# Side-chain swaps in a minibinder against a Txe/YoeB family toxin

The target was a Txe/YoeB family addiction module toxin from Flavobacteriales.

Target sequence: MEIVFTIQAKEDLVFWKKSGIISVQNKISRMLEEISVNPHSLIGIGKPEKLKHNFSGCFSRRITVEHRLIYKVEREEIIILALRFHY

Starting minibinder: MKAYELITLLLHNDNPTLEEVIKENEKFLEELVRRGASPEELRRGVNVAADVLDIFKMMQAEKEKEKKKKQ

The two are predicted to dock like this:
């Protein structure tokens, strides 16, 4: 299943690239691979969990203590919504 | 080639060129065609390639800002 990005998610990728934090960059790459192969998995890097309420169909994985990868799984594609905490 | 591999290229390559990114996007789309992708799958693939180009351009713009700050 293919992965697409919101504008917010694209900006977050730019942030992480600029950060130079290789371990985070590697973790993001492994998360994207796992999500692509098994989008609904609740097992994997960053402790995937399904979000509730207004975020139906959305999942979360921990990138760092402060930041998460948020994604929505639809029938034909996966939408990466954010890779950083946003107010 | 899968969509996540294109993003991996952008994250881990310090200095990708536009030509390299276009070439990798072409490989991604050619693979979809070779696998017999439907018209709808190809449309989604084009959107993936567009996202990859957007991200690349945004990363290059950020690099240019950093260079100007150091000048």
């Amino acid at each position: 299943m293919e992965i697409v990005f919101t504008i917010q998610a694209k900006e977050d990728l730019v942030f992480w690239k600029k950060s130079g934090i290789i371990s985070v960059q590697n973790k993001i790459s492994r998360m994207l691979e796992e999500i692509s192969v098994n989008p609904h998995s609740l097992i994997g890097i960053g402790k995937p969990e399904k979000l509730k309420h207004n975020f139906s169909g959305c999942f979360s994985r921990r990138i760092t203590v402060e930041h998460r990868l948020i994604y929505k799984v639809e029938r034909e594609e996966i939408i990466i919504l954010a890779l950083r905490f946003h107010y | 080639m899968k969509a996540y591999e294109l993003i991996t290229l952008l994250l881990h390559n310090d200095n990708p060129t536009l030509e390299e990114v276009i070439k990798e996007n072409e490989k991604f789309l050619e693979e979809l065609v070779r696998r017999g992708a439907s018209p709808e799958e190809l449309r989604r693939g084009v959107n993936v390639a567009a996202d990859v180009l957007d991200i690349f351009k945004m990363m290059q713009a950020e690099k240019e800002k950093e260079k100007k700050k150091k000048q």

All structures and outcomes described here were computed rather than measured.

## Trial 1: L9M + L32K

Once L9M + L32K was made, the predicted interaction was strengthened over the starting sequence, and this became the working design. Neither leucine had held a steady contact, nor did M9. On binder helix 2, however, K32 formed a salt bridge with target E2. That charge pair probably explained the gain, although binder R44 lost a hydrogen bond to the target E76 backbone.

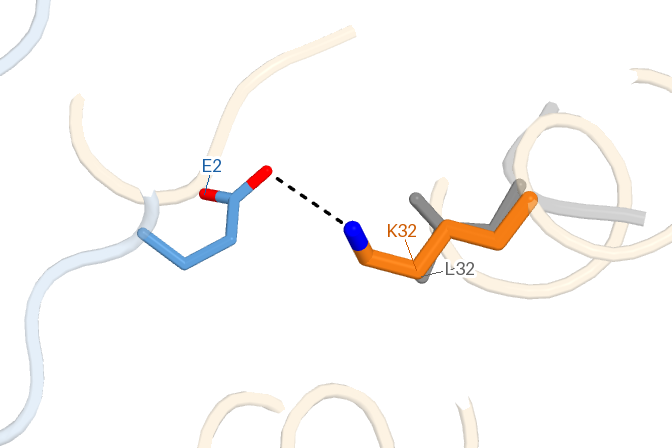
L32K beside target E2, with the old side chain gray, the new one orange and target residues blue. Only one of the repeated predictions is pictured each time, with dashes for its possible hydrogen bonds; some don't hold up in repeat predictions, and the text doesn't count them.

## Trial 2: H12A + N13Y

H12A + N13Y made for a worse predicted binder. H12, on binder helix 1, had lain against target Q25 and N26 and hydrogen-bonded to N26 and S29, whereas alanine only grazed N26. In the adjoining loop, Y13 kept the backbone hydrogen bond to target K17, leaving the missing histidine as the likelier cause.

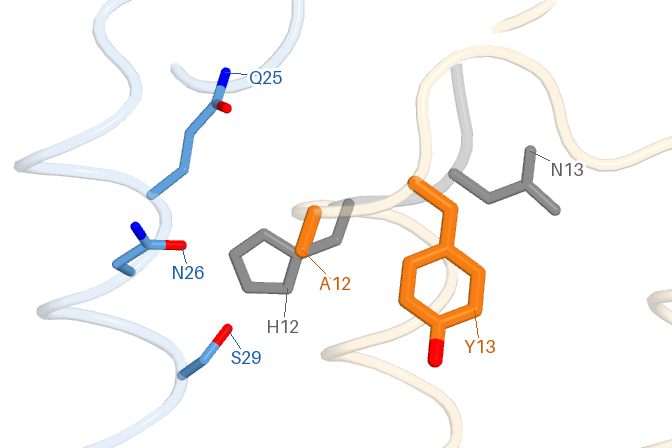
H12A + N13Y with target Q25, N26 and S29.

## Trial 3: I7V + D14N + D51N

The binder with I7V + D14N + D51N was predicted to roughly match the working design and was not adopted. The shorter V7 retained target F5 but lost L13 and L32, while N14, like the aspartate, only brushed target K17. On binder helix 3, N51 gave up the salt bridge to target K10 but met V4 and still hydrogen-bonded to the F5 backbone, suggesting that the charge was dispensable.

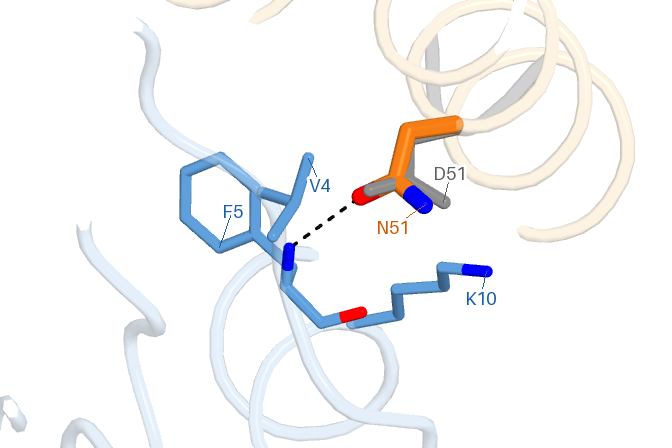
D51N with target V4, F5 and K10.

## Trial 4: E26V + F28Y

Predicted affinity following E26V + F28Y was about maintained, and the working design stood. Both swaps lay on helix 2, where position 26 made no lasting contact either way. The Y28 hydroxyl added a hydrogen bond to target E2, perhaps offset by binder A3 losing its backbone bond to the same residue.

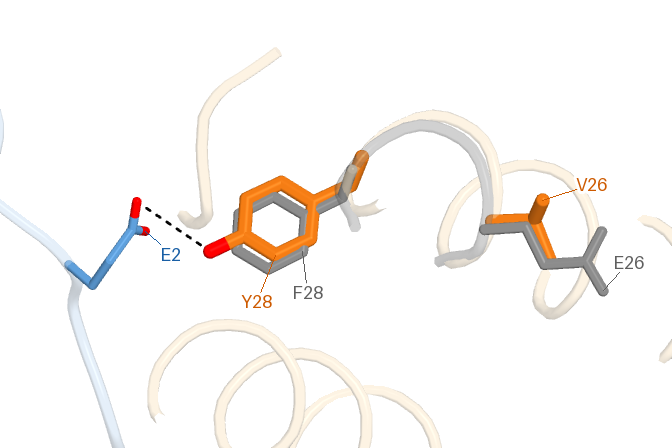
F28Y + E26V with target E2.

## Trial 5: D14W + R44N

If tested, D14W + R44N would be expected to come out far behind the working design. R44, on helix 3, had rested against target E76 and E77 and paired with the charge of E76; the short, neutral asparagine hardly reached this patch. W14 gained a backbone hydrogen bond to target K17, but binder L11 picked up target W16, K17 and Q25 as binder I7 lost L13 and L32. Either swap might have unsettled helix 1.

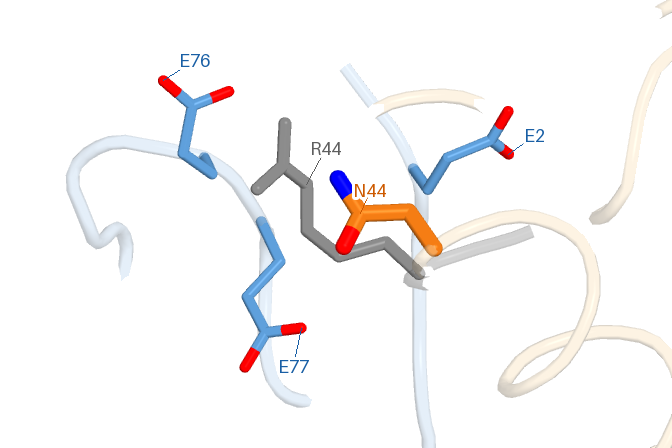
R44N with target E2, E76 and E77.

## Trial 6: K2I + L11M

The K2I + L11M variant was predicted to associate far less readily than the working design. Binder position 2 lost only a glancing contact with target E2. L11, on helix 1, had nestled against hydrophobic target L13 and I28, but the longer, unbranched methionine lay against W16, K17 and Q25 instead. Leaving that hydrophobic site was plausibly the main cost.

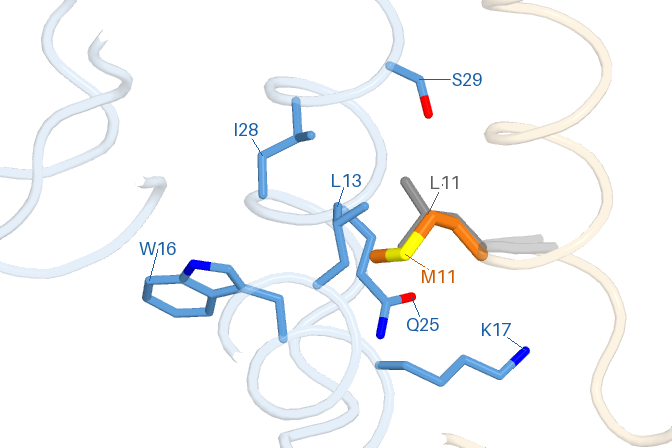
L11M with target L13, W16, K17, Q25, I28 and S29.

## Trial 7: T8N + L10D + I55F

With T8N + L10D + I55F, the predicted interaction was severely undermined. No reliable pose emerged, so explanations remained tentative. Binder T8 had skimmed target S29, L10 had made a backbone hydrogen bond to target K17, and I55 had fitted against target F5 and K10. A ring at 55 might have crowded the interface, or a charge at 10 disturbed helix 1.

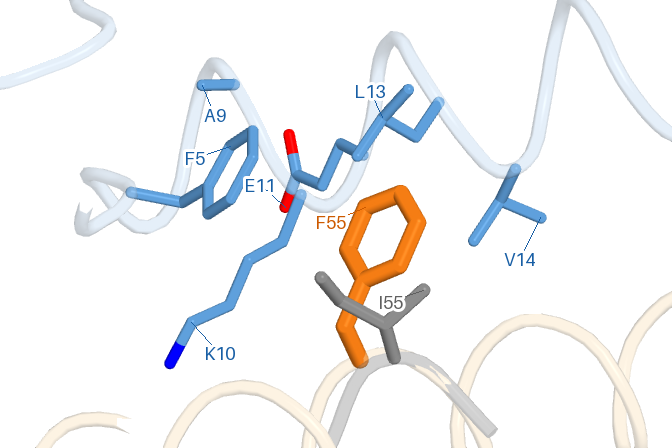
I55F, laid onto the earlier design's pose, near target F5, K10, L13 and V14.

## Trial 8: L11F + D51S + E66S

L11F + D51S + E66S made for a much worse predicted binder. F11 kept target L13 and I28 and spread onto W16, K17 and Q25, yet binder I7 and I55 lost hydrophobic contacts, as though the ring had wedged the surfaces apart. S51 hydrogen-bonded to target K10 but lost the salt bridge and the F5 backbone bond. S66 forfeited the salt bridge to target K18. Any of these could have contributed.

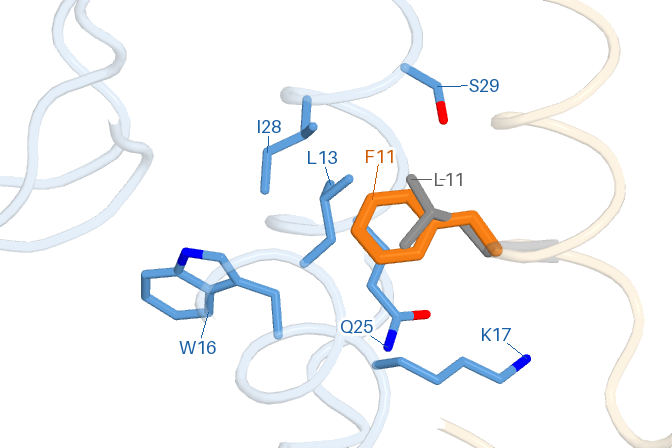
L11F with target L13, W16, K17, Q25 and I28.

## Trial 9: T8A + N13Y + P16L

The binder with T8A + N13Y + P16L was predicted to outbind the working design, and replaced it. Local contacts explained little: position 8 still skimmed target S29, Y13 kept the backbone bond to target K17, and loop position 16 stayed clear of the target. However, binder D14 gained a salt bridge with K17, perhaps through a reshaped loop, even as binder A3, I7 and F28 shed contacts.

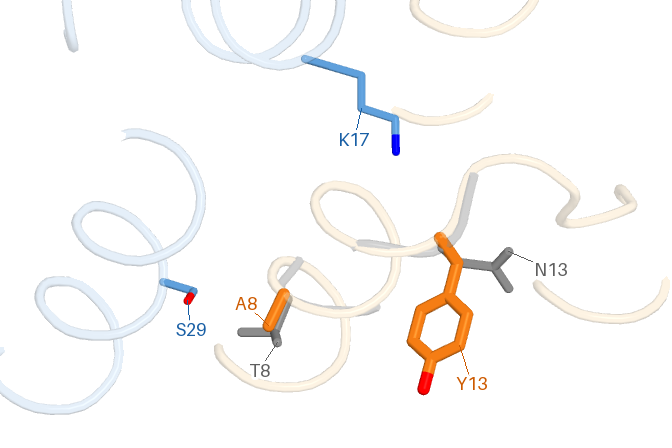
N13Y + T8A with target K17 and S29.

## Trial 10: H12D + Y13E + E66Y

Following H12D + Y13E + E66Y, predicted affinity decreased relative to the new working design. E13 preserved the backbone bond to target K17, but D12 lost the histidine's packing on target Q25, N26 and S29 and its hydrogen bond to S29. Y66 abandoned the salt bridge to target K18. As in trial 2, a setback accompanied removal of H12, though the blame could have been shared.

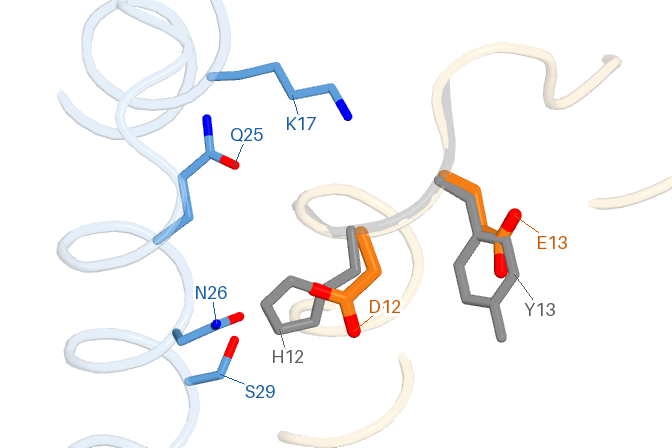
H12D + Y13E with target K17, Q25, N26 and S29.

## Trial 11: D14L + K32I

D14L + K32I would be expected to finish far behind the working design, and its pose could not be assigned with confidence. Binder D14 had paired with target K17, and binder K32 with target E2. Hydrophobic side chains could sustain neither salt bridge, which offered a likely explanation.

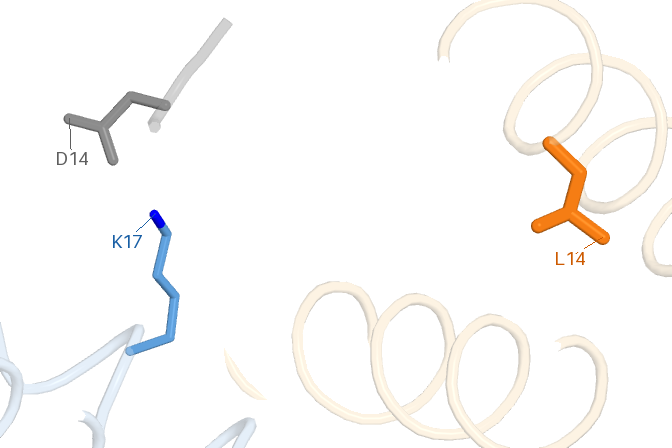
D14L, laid onto the earlier design's pose, beside target K17.

## Trial 12: L11I + R44I

The L11I + R44I variant was predicted to associate about as readily as the working design and was not retained. I11 kept target L13, exchanging I28 for Q25 and S29. I44 lost the salt bridge but packed against target E2, E76 and E77. Set beside trial 5, this suggested that covering the patch mattered more than carrying a charge.

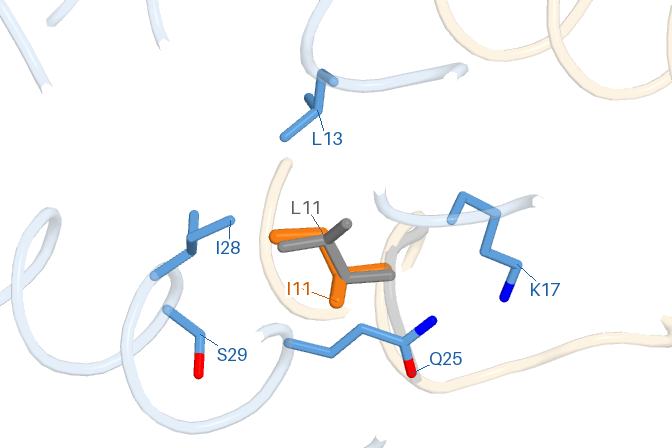
L11I with target L13, K17, Q25, I28 and S29.

## Trial 13: L11P + D51A

Once L11P + D51A was made, the predicted interaction was greatly weakened, with no dependable pose. Proline could have distorted helix 1 while removing leucine's contacts with target L13 and I28. Alanine lacked the polar group with which binder D51 had engaged target K10 and the F5 backbone.

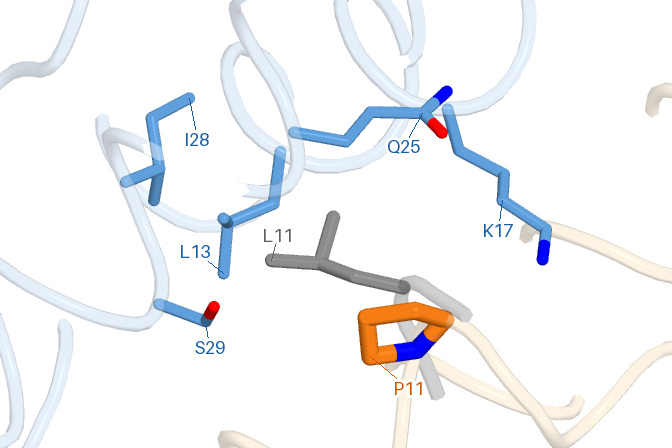
L11P, laid onto the earlier design's pose, near target L13, K17 and I28.

## Trial 14: L16M + V21T + K32M

L16M + V21T + K32M made for a far worse predicted binder. Binder positions 16 and 21 had no steady target contact before or after, though effects on the fold remained possible. Methionine, similar to lysine in reach but uncharged, lost the salt bridge to target E2, and contacts regained by binder A3, I7 and F28 did not compensate. With trials 1 and 11, this pointed to the charge at 32.

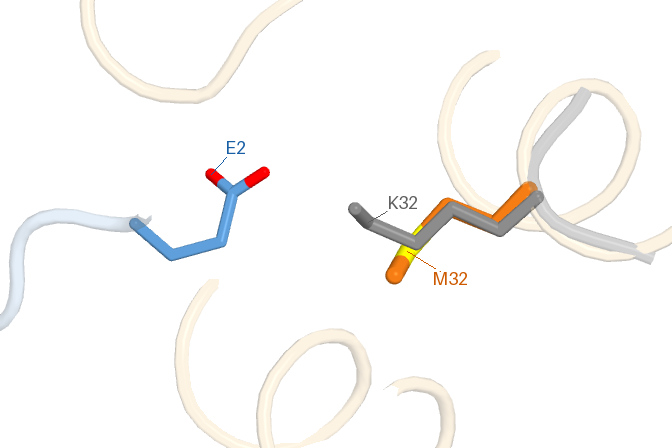
K32M beside target E2.

## Trial 15: D54G + M58F

The binder with D54G + M58F was predicted to underperform the working design by a wide margin. On helix 3, glycine erased the salt bridge to target K10 and may have loosened the helix. Flexible M58 had spanned target I7, K10, E11 and V14, whereas the rigid ring reached only K10, and binder M59 also lost target L13.

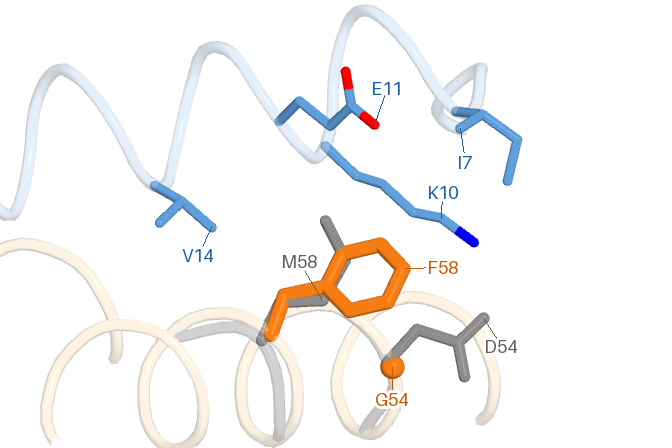
M58F + D54G with target I7, K10, E11 and V14.

## Trial 16: Y4R + M59H + E66I

Predicted affinity following Y4R + M59H + E66I fell steeply, and the pose was uncertain. Binder Y4 had covered target L32 and E33, M59 had lain across target L13, V14 and K17, and E66 had paired with target K18. The swaps put polar groups onto partly hydrophobic surfaces and removed a complementary charge, any of which might have been responsible.

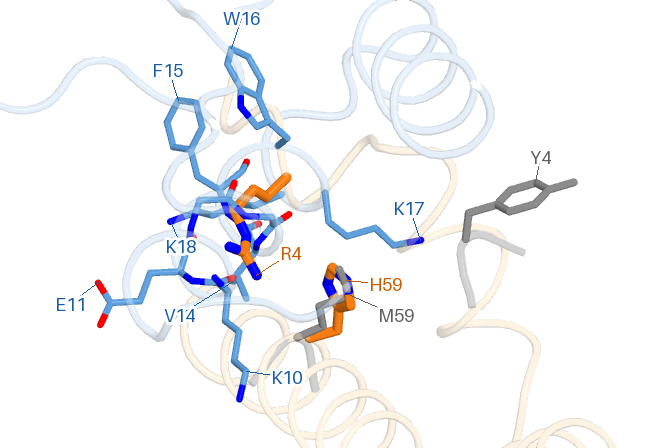
Y4R + M59H, laid onto the earlier design's pose, with target residues including L13, V14, K17 and K18.

## The final design and the target's preferences

The best design came from trial 9 and carried T8A + L9M + N13Y + P16L + L32K. It was predicted to bind far better than the start, with a confidently modelled interface.

Final sequence: MKAYELIAMLLHYDNLTLEEVIKENEKFLEEKVRRGASPEELRRGVNVAADVLDIFKMMQAEKEKEKKKKQ

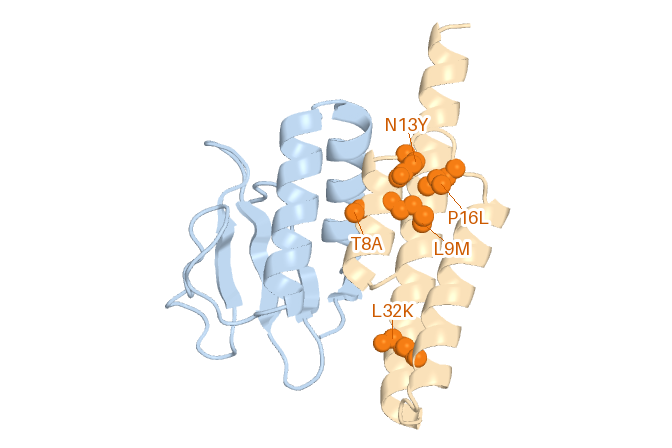
The final complex, with the target pale blue, the binder pale orange and side chains that differ from the start as orange spheres.

Because swaps always came in groups, the preferences of individual positions remained inferences. The predictions favored hydrophobic cover of target F5, L13, V14, I28 and L32, supplied by binder Y4, I7, L11, I55, M58 and M59. Valine was tolerated at 7, and isoleucine at 11.

Around this core, they favored a positive charge at binder 32 for target E2, and acidic residues at 14, 54, and 62 and 66 for target K17, K10 and K18, respectively. They also favored histidine at 12, aspartate or asparagine at 51 to bond with the target F5 backbone, and arginine or isoleucine at 44 to cover target E76.

They argued against methionine or proline at binder 11, aromatic rings at 11, 55 or 58, polar replacements at 4 or 59, and removal of the charges at 32, 54 or 66.